The site on this anti-sigma factor antagonist, from an unclassified Amycolatopsis, poses a mixed chemical problem. Its strands present both nonpolar side chains and polar backbone groups, with charged residues nearby. A binder must cover the nonpolar surface while replacing the hydrogen bonds that any buried polar groups once made with water.

The target sequence is: MDQSPSWTAVGRDALLSYRTAHPEPGVAVVGIRGEMDLATAPLMADELAAVRRTGPERLVVDLGGVAFLSSAGIGALLKLDVECGRDGVDLALIPSEPVRRVLTLAGLTECFTIIEPPSEEADRRRLA

The starting binder is a 125-residue nanobody: EVQLLESGGGLVQPGGSLRLSCAASGRTSSIKAMGWFRQAPGKGREFVATIVWRVGFTYYGDSVKGRFTISRDNSKNTAYLQMNSLRAEDTAVYYCAAQVRKYISVDDEDAFDYWGQGTQVTVSS

The predicted pose of the binder on its target:
Amino acid sequence: MDQSPSWTAVGRDALLSYRTAHPEPGVAVVGIRGEMDLATAPLMADELAAVRRTGPERLVVDLGGVAFLSSAGIGALLKLDVECGRDGVDLALIPSEPVRRVLTLAGLTECFTIIEPPSEEADRRRLA
Amino acid sequence: EVQLLESGGGLVQPGGSLRLSCAASGRTSSIKAMGWFRQAPGKGREFVATIVWRVGFTYYGDSVKGRFTISRDNSKNTAYLQMNSLRAEDTAVYYCAAQVRKYISVDDEDAFDYWGQGTQVTVSS
Repeated sequence: MDQSPSWTAVGRDALLSYRTAHPEPGVAVVGIRGEMDLATAPLMADELAAVRRTGPERLVVDLGGVAFLSSAGIGALLKLDVECGRDGVDLALIPSEPVRRVLTLAGLTECFTIIEPPSEEADRRRLA
Repeated sequence: EVQLLESGGGLVQPGGSLRLSCAASGRTSSIKAMGWFRQAPGKGREFVATIVWRVGFTYYGDSVKGRFTISRDNSKNTAYLQMNSLRAEDTAVYYCAAQVRKYISVDDEDAFDYWGQGTQVTVSS
């Protein structure tokens, strides 16, 4: 029997889903995929708040699967950042390309700790 | 205002192991990531490994995945690079580097603000 990672849908339309992992003590990672828009962002904010309230030392929100981030999605992330700061939780974001662009255009890249992983396409061009 | 001091380089046989250390001093509270790059004679700098300081995430260059391990000791402000299964192709000067900005680009040489002087690793064929 194949045990694939389980994703939990946010709302009824399955336009956004997430999964939570605890790869080591004190570290929580929330992977998110789909679209964080006006309908899904408040629901995702509730789920992120629930993870924060479990009291991790470090919280990583992996947005690598997020294809669209609205202003409501930005708001959810900013709220999370404020609340993590208040609780002493170290927050970091891993953006997708669309998320990186939106945060850059909004002037918010300095508001978050952002981890930009290696680009396979950029590496391929350098090696070619 | 961050200073980096590498140690642990040397001569080793193929298949052997070395452990590099990079001790940070100065304004170490500003460090967001530490990493290693290497430069073989006649080549440009190649990304080896990065550890994101506060969350402990690690990233590796393709040529070293599975053989090298980066780690950290927060209390000593020190990053370590455990290099196993060494090959002649690993011969290079290894440079420790640090990023102090919140936007962490894990393999981009230009994102690293501070650099050590380098330590030689030689793998005899």

Residues are numbered sequentially along each chain, not by an antibody scheme. All structures and binding effects described here are computed, not measured in a laboratory.

In the starting model, the binder's CDR3 loop pairs backbone to backbone with the target strand I114 to E116. Its CDR2 loop covers the neighbouring nonpolar patch around target V60, I94 and I115.

## Variant 1: V52I/D107L

Binder V52, in CDR2, rests against target I115, and binder D107, in CDR3, against target P118. The V52I/D107L complex is predicted to hold together far less tightly than the starting one. No reliable pose emerges, so contacts cannot tell us which substitution is responsible.

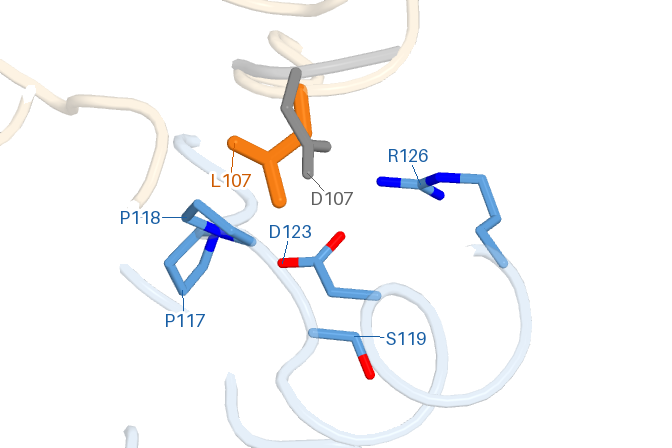
D107L is laid onto the earlier pose near target P117, P118 and S119, with the old side chain gray, the new one orange and target residues blue. These views use one predicted model apiece and draw its polar contacts as dashes; a bond that most other predictions lack is treated as absent in the text.

## Variant 2: V52Q/Y59F

Binder V52 and Y59 both touch target I115, and Y59 also lies against target P117 and P118. With V52Q/Y59F in place, the nanobody is expected to bind far more loosely than the starting design. Its position is uncertain, but a polar amide may suit the nonpolar contact poorly, or the tyrosine hydroxyl may be missed.

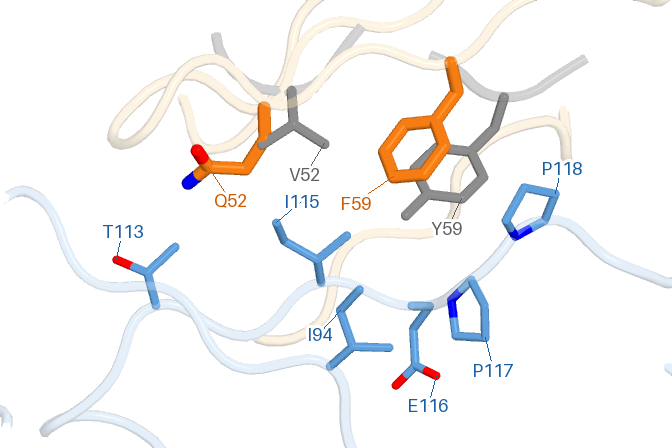
V52Q and Y59F are shown with target I115, P117 and P118.

## Variant 3: V52I/D107F

Isoleucine again replaces the valine beside target I115, while phenylalanine replaces the aspartate on target P118. By prediction, V52I/D107F is a large loss for binding relative to the start, and it yields no dependable structure. The substitution shared with variant 1 suggests crowding at binder position 52, although both variants also remove D107.

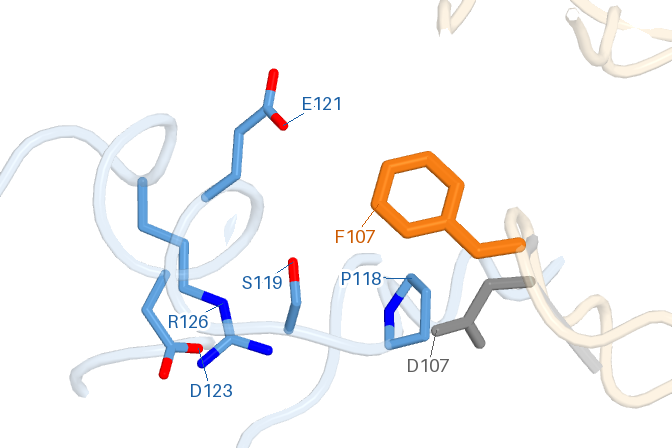
D107F is shown with target P118, S119 and E121.

## Variant 4: Y103S/S105Q

In CDR3, binder Y103 lies against target T109, I114 and E116 and hydrogen-bonds to E116, which binder S105 only grazes. Following Y103S/S105Q, modelled binding is far weaker than at the start. The new contacts are unresolved, but serine is probably too short to replace the tyrosine's ring or reach its partner.

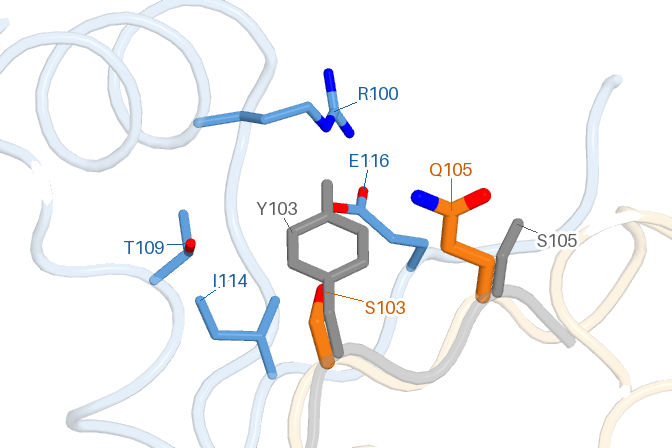
Y103S and S105Q are shown with target T109, I114 and E116.

## Variant 5: I104L/S105G

Binder I104 makes backbone hydrogen bonds with target I114 and E116 and touches I115, while binder S105 has little contact. The calculation predicts that I104L/S105G greatly weakens binding, and gives no trustworthy pose. Exchanging a β-branched residue for leucine and adding a flexible glycine may destabilize the extended backbone needed for pairing. The starting design remains the best so far.

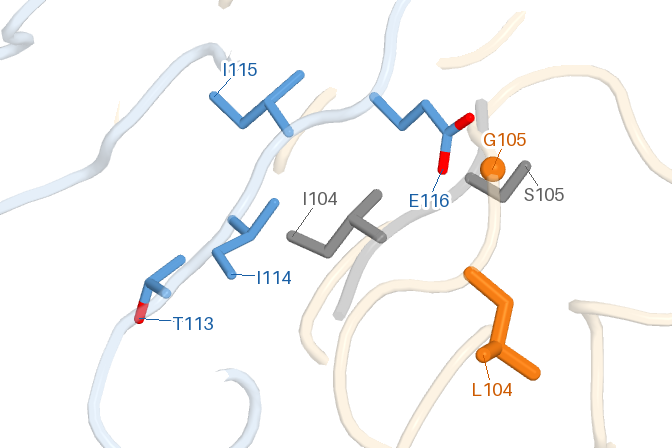
I104L and S105G are laid onto the earlier pose beside target I114, I115 and E116.

## Variant 6: V55F/K102R

Binder V55, in CDR2, touches target R58 and V60. Binder K102, in CDR3, meets target F112 and T113, hydrogen-bonds to the C111 backbone and pairs with the I114 backbone. When evaluated, V55F/K102R greatly helps predicted binding and becomes the best design so far.

The pose shifts, and F55 extends its coverage to target D90 and A92. R102 keeps the backbone pairing and hydrogen-bonds to target T113 instead of C111, while binder F57 trades target V29 for I115. Broader packing and the new hydrogen bond may both contribute, but their effects cannot be separated here.

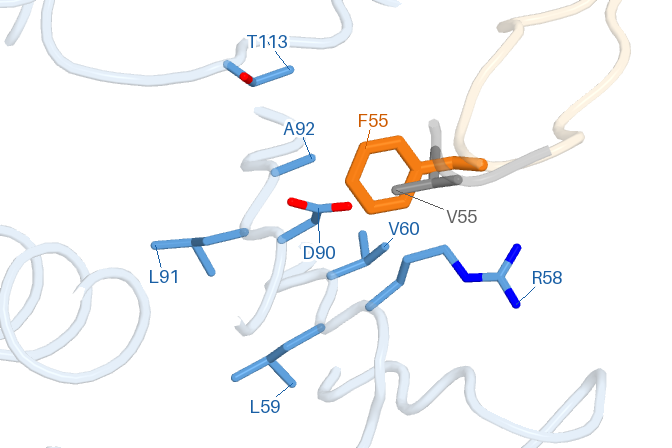
V55F is shown with target R58, V60, D90 and A92.

## Variant 7: Y59F/I104Q

Binder Y59 now touches target I115, P117, P118 and E121, and binder I104 still pairs with the target strand beside I115. The Y59F/I104Q complex is predicted to be far less tight than that of the best design so far. No pose is convincing, though glutamine may be too polar for this contact. The lost hydroxyl, shared with variant 2, is another candidate.

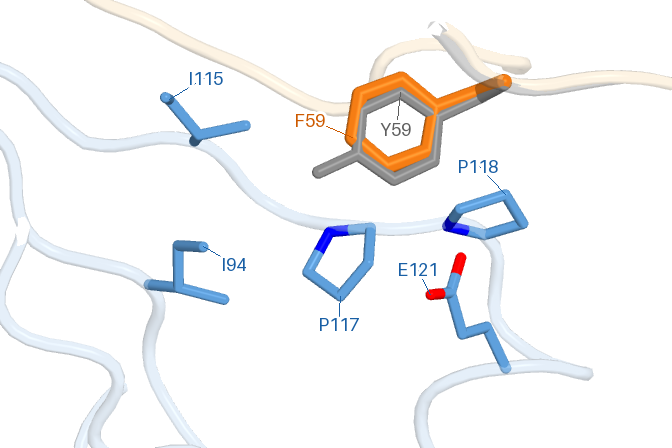
Y59F is laid onto the earlier pose near target I115, P117, P118 and E121.

## Variant 8: R54N/F55V

Binder R54, in CDR2, forms a salt bridge with target D90 and a backbone hydrogen bond to target R58, despite their like charges. Binder F55 covers target R58, V60, D90 and A92. Once R54N/F55V is introduced, the nanobody is expected to bind more loosely than the best design so far.

N54 still touches target R58 but makes neither polar interaction. V55 picks up target V27 and loses D90 and A92. Relieving the repulsion between arginines apparently does not repay these losses.

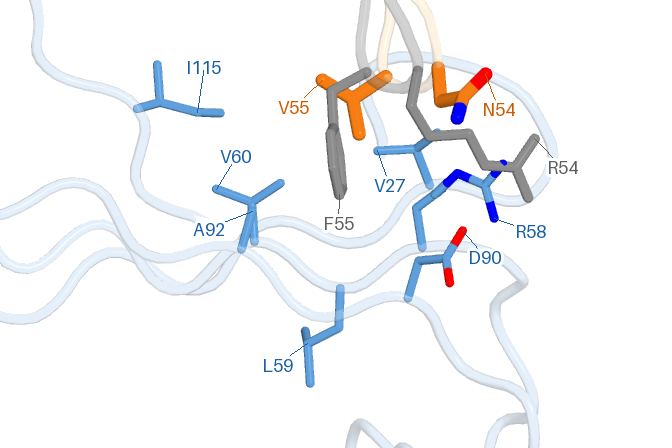
R54N and F55V are shown with target V27, R58, V60, D90 and A92.

## Variant 9: F57V/I104Y

Binder F57, in CDR2, touches target V60 and I115, and binder I104 meets I115 from CDR3. In the model, F57V/I104Y is a large loss against the best design so far.

V57 retains only target V60. Y104 keeps the old contacts, but binder R102 loses its backbone bond with target I114, suggesting that the bulky ring disturbs the pairing. New contacts from binder F55 to target L91 and binder R72 to target E24 do not compensate.

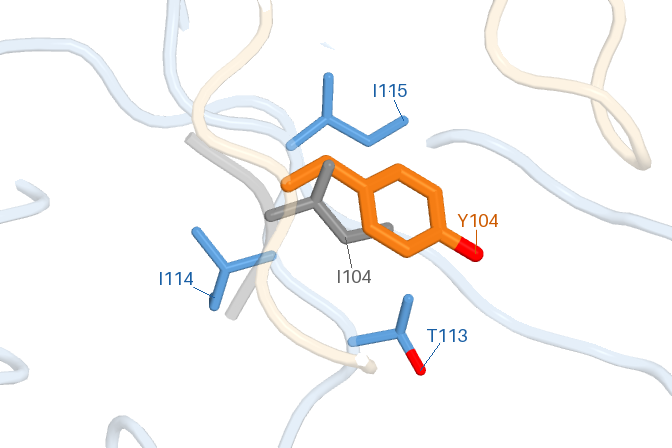
I104Y is shown with target T113, I114 and I115.

## Variant 10: F57I

Here only the binder ring touching target V60 and I115 is replaced. Following F57I, the nanobody is predicted to bind more strongly, making this the best design so far.

I57 touches only target V60, while binder F55 gains target L91. A smaller aliphatic side chain may let CDR2 settle more favorably. Losing this position's contact with target I115 is therefore unlikely to explain variant 9 by itself.

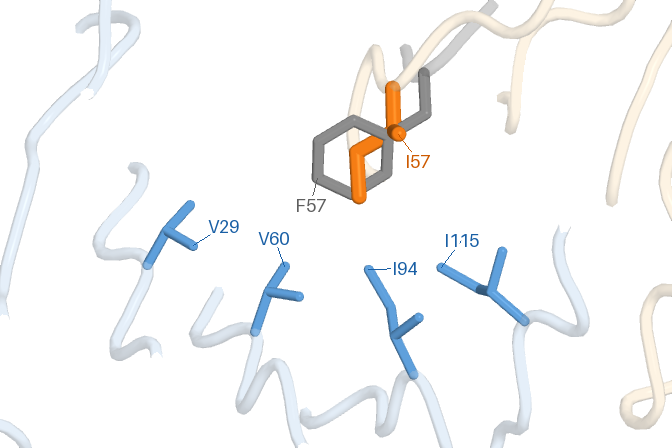
F57I is shown with target V29, V60, I94 and I115.

## Variant 11: V106M

Binder V106, in CDR3, pairs with the backbone of target E116 and nestles against E116, P117 and P118. The calculation predicts that V106M weakens binding relative to the best design so far.

M106 touches target I115 and P118 but loses the backbone bond. Binder Y59 also loses target I115, and binder F55 loses target L91. Compact, β-branched valine probably holds the end of the paired strand better than long, flexible methionine.

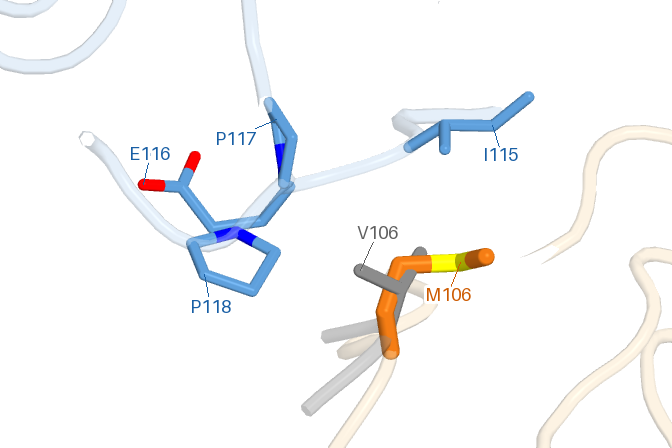
V106M is shown with target I115, E116, P117 and P118.

## Variant 12: I57L/Y59S

Binder I57 touches target V60, and binder Y59 spans target I115, P117 and P118. On evaluation, I57L/Y59S badly hurts computed binding compared with the best design so far.

L57 moves to target I115, and S59 scarcely reaches target P118. In CDR3, R102 loses hydrogen bonds to target T113 and the E110 backbone, and V106 loses its pairing with target E116. The tyrosine ring may help to position both loops.

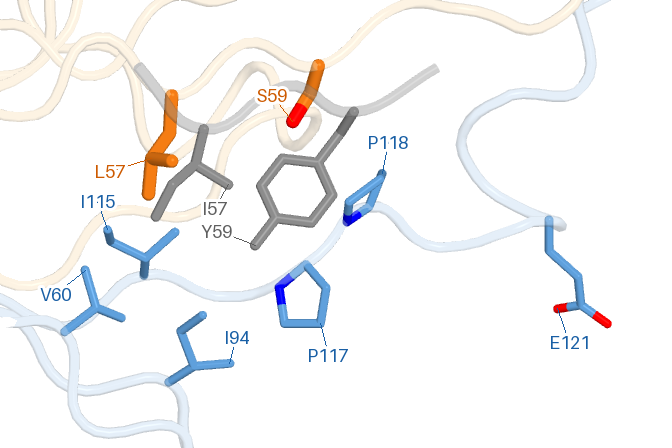
I57L and Y59S are shown with target V60, I115, P117 and P118.

## Variant 13: I57L/R101S

Binder I57 rests on target V60, whereas binder R101, in CDR3, has no lasting target contact. The I57L/R101S complex is predicted to be tighter than that of the best design so far, and both substitutions are carried forward.

L57 keeps target V60, S101 likewise makes no steady contact, and binder Y103 loses target T109. These contacts do not explain the gain. Leucine is evidently acceptable here, however, which points to Y59S as the likely liability in variant 12.

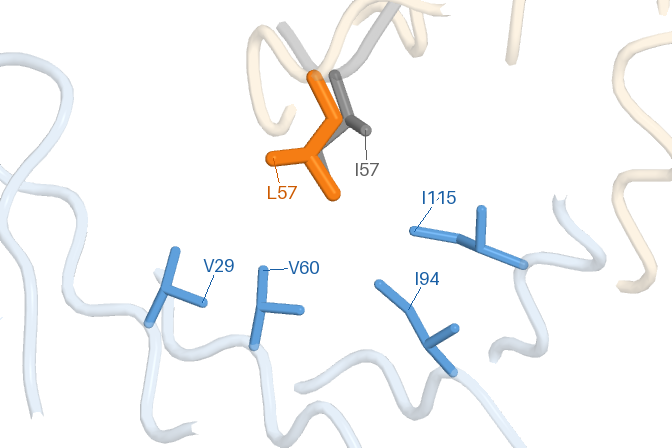
I57L is shown with target V29, V60, I94 and I115.

## Variant 14: F55L/Y59T

Binder F55 covers target R58, V60 and D90 to A92, while binder Y59 covers target I115, P117, P118 and E121. With F55L/Y59T, the nanobody is expected to bind far more loosely than the best design so far. It cannot be placed reliably, but smaller side chains plausibly fail to cover what the rings did.

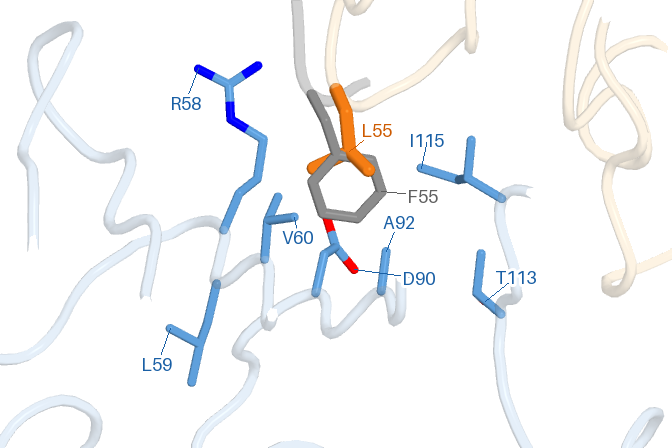
F55L is shown with target R58, V60, D90 and A92.

## Variant 15: R102P/Y103M

Binder R102 touches target F112, hydrogen-bonds to T113 and the E110 backbone, and pairs with I114. Binder Y103 lies against target I114 and E116 and hydrogen-bonds to the latter. R102P/Y103M amounts to a large predicted loss against the best design so far.

P102 keeps only a backbone bond with target I114, and M103 touches target T109 and I114 but not E116. Neither new side chain can donate a hydrogen bond, which probably accounts for much of the loss.

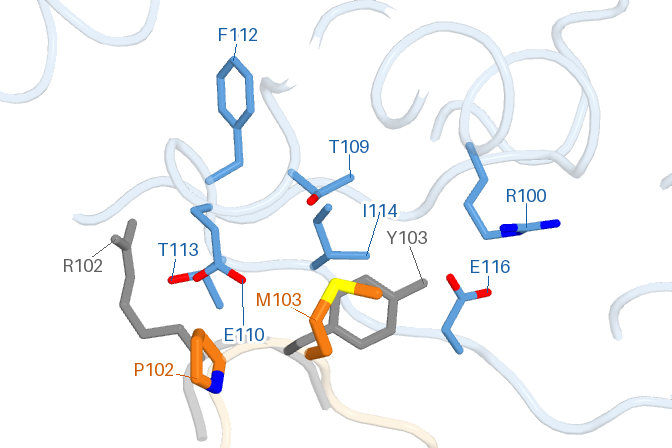
R102P and Y103M are shown with target E110, T113, I114 and E116.

## Variant 16: F55V/R102K

These substitutions restore the starting residues where binder F55 spans target R58, V60 and D90 to A92, and binder R102 engages target E110 and F112 to I114. Following F55V/R102K, modelled binding is far weaker than in the best design so far.

V55 reaches only target R58 and V60. K102 touches target T113 and keeps its pairing with I114, but lacks the hydrogen bonds to E110 and T113. The result mirrors variant 6, again without isolating either substitution.

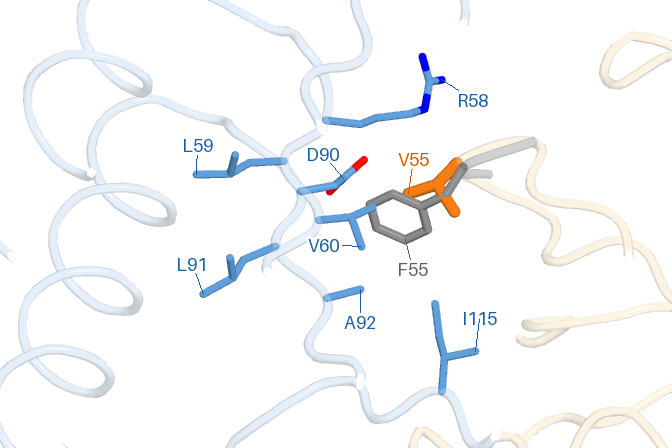
F55V is shown with target R58, V60, D90, L91 and A92.

## What the target favors

The best design overall is variant 13, which carries V55F/F57L/R101S/K102R relative to the start. It is predicted to bind far better than the starting nanobody, and its interface is modelled with confidence.

Its sequence is: EVQLLESGGGLVQPGGSLRLSCAASGRTSSIKAMGWFRQAPGKGREFVATIVWRFGLTYYGDSVKGRFTISRDNSKNTAYLQMNSLRAEDTAVYYCAAQVSRYISVDDEDAFDYWGQGTQVTVSS

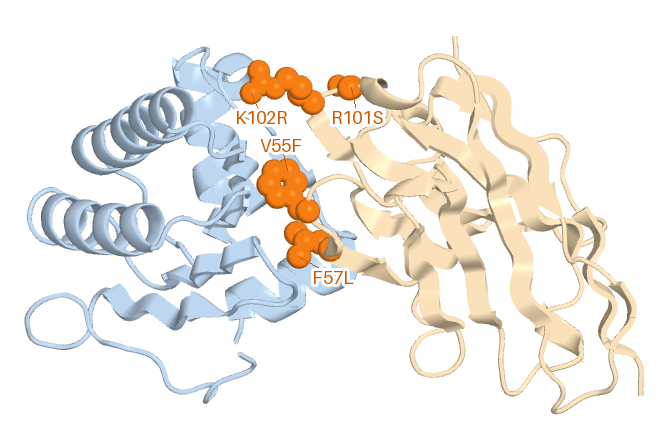
The final complex is shown with the target pale blue, the binder pale orange and the side chains that differ from the start as orange spheres.

The predictions favor a CDR3 that pairs with the target strand I114 to E116, with β-branched, nonpolar residues at binder positions 104 and 106. Alongside them, they favor long hydrogen-bond donors: R102 for target E110 and T113, and Y103 for target E116.

In CDR2, the favored arrangement has R54 opposite target D90, an aromatic ring at 55 across target V60 and A92, and tyrosine at 59 against target I115 and the prolines. Binder position 57 does better with isoleucine or leucine than with a ring, and valine remains the safest choice at 52.

The predictions argue against shrinking the binder's rings at 55, 59 and 103, removing its hydrogen-bonding side chains, or placing bulky or flexible residues at 104 to 106. Only F57I and V106M were tested alone, so the other preferences are inferences from paired substitutions.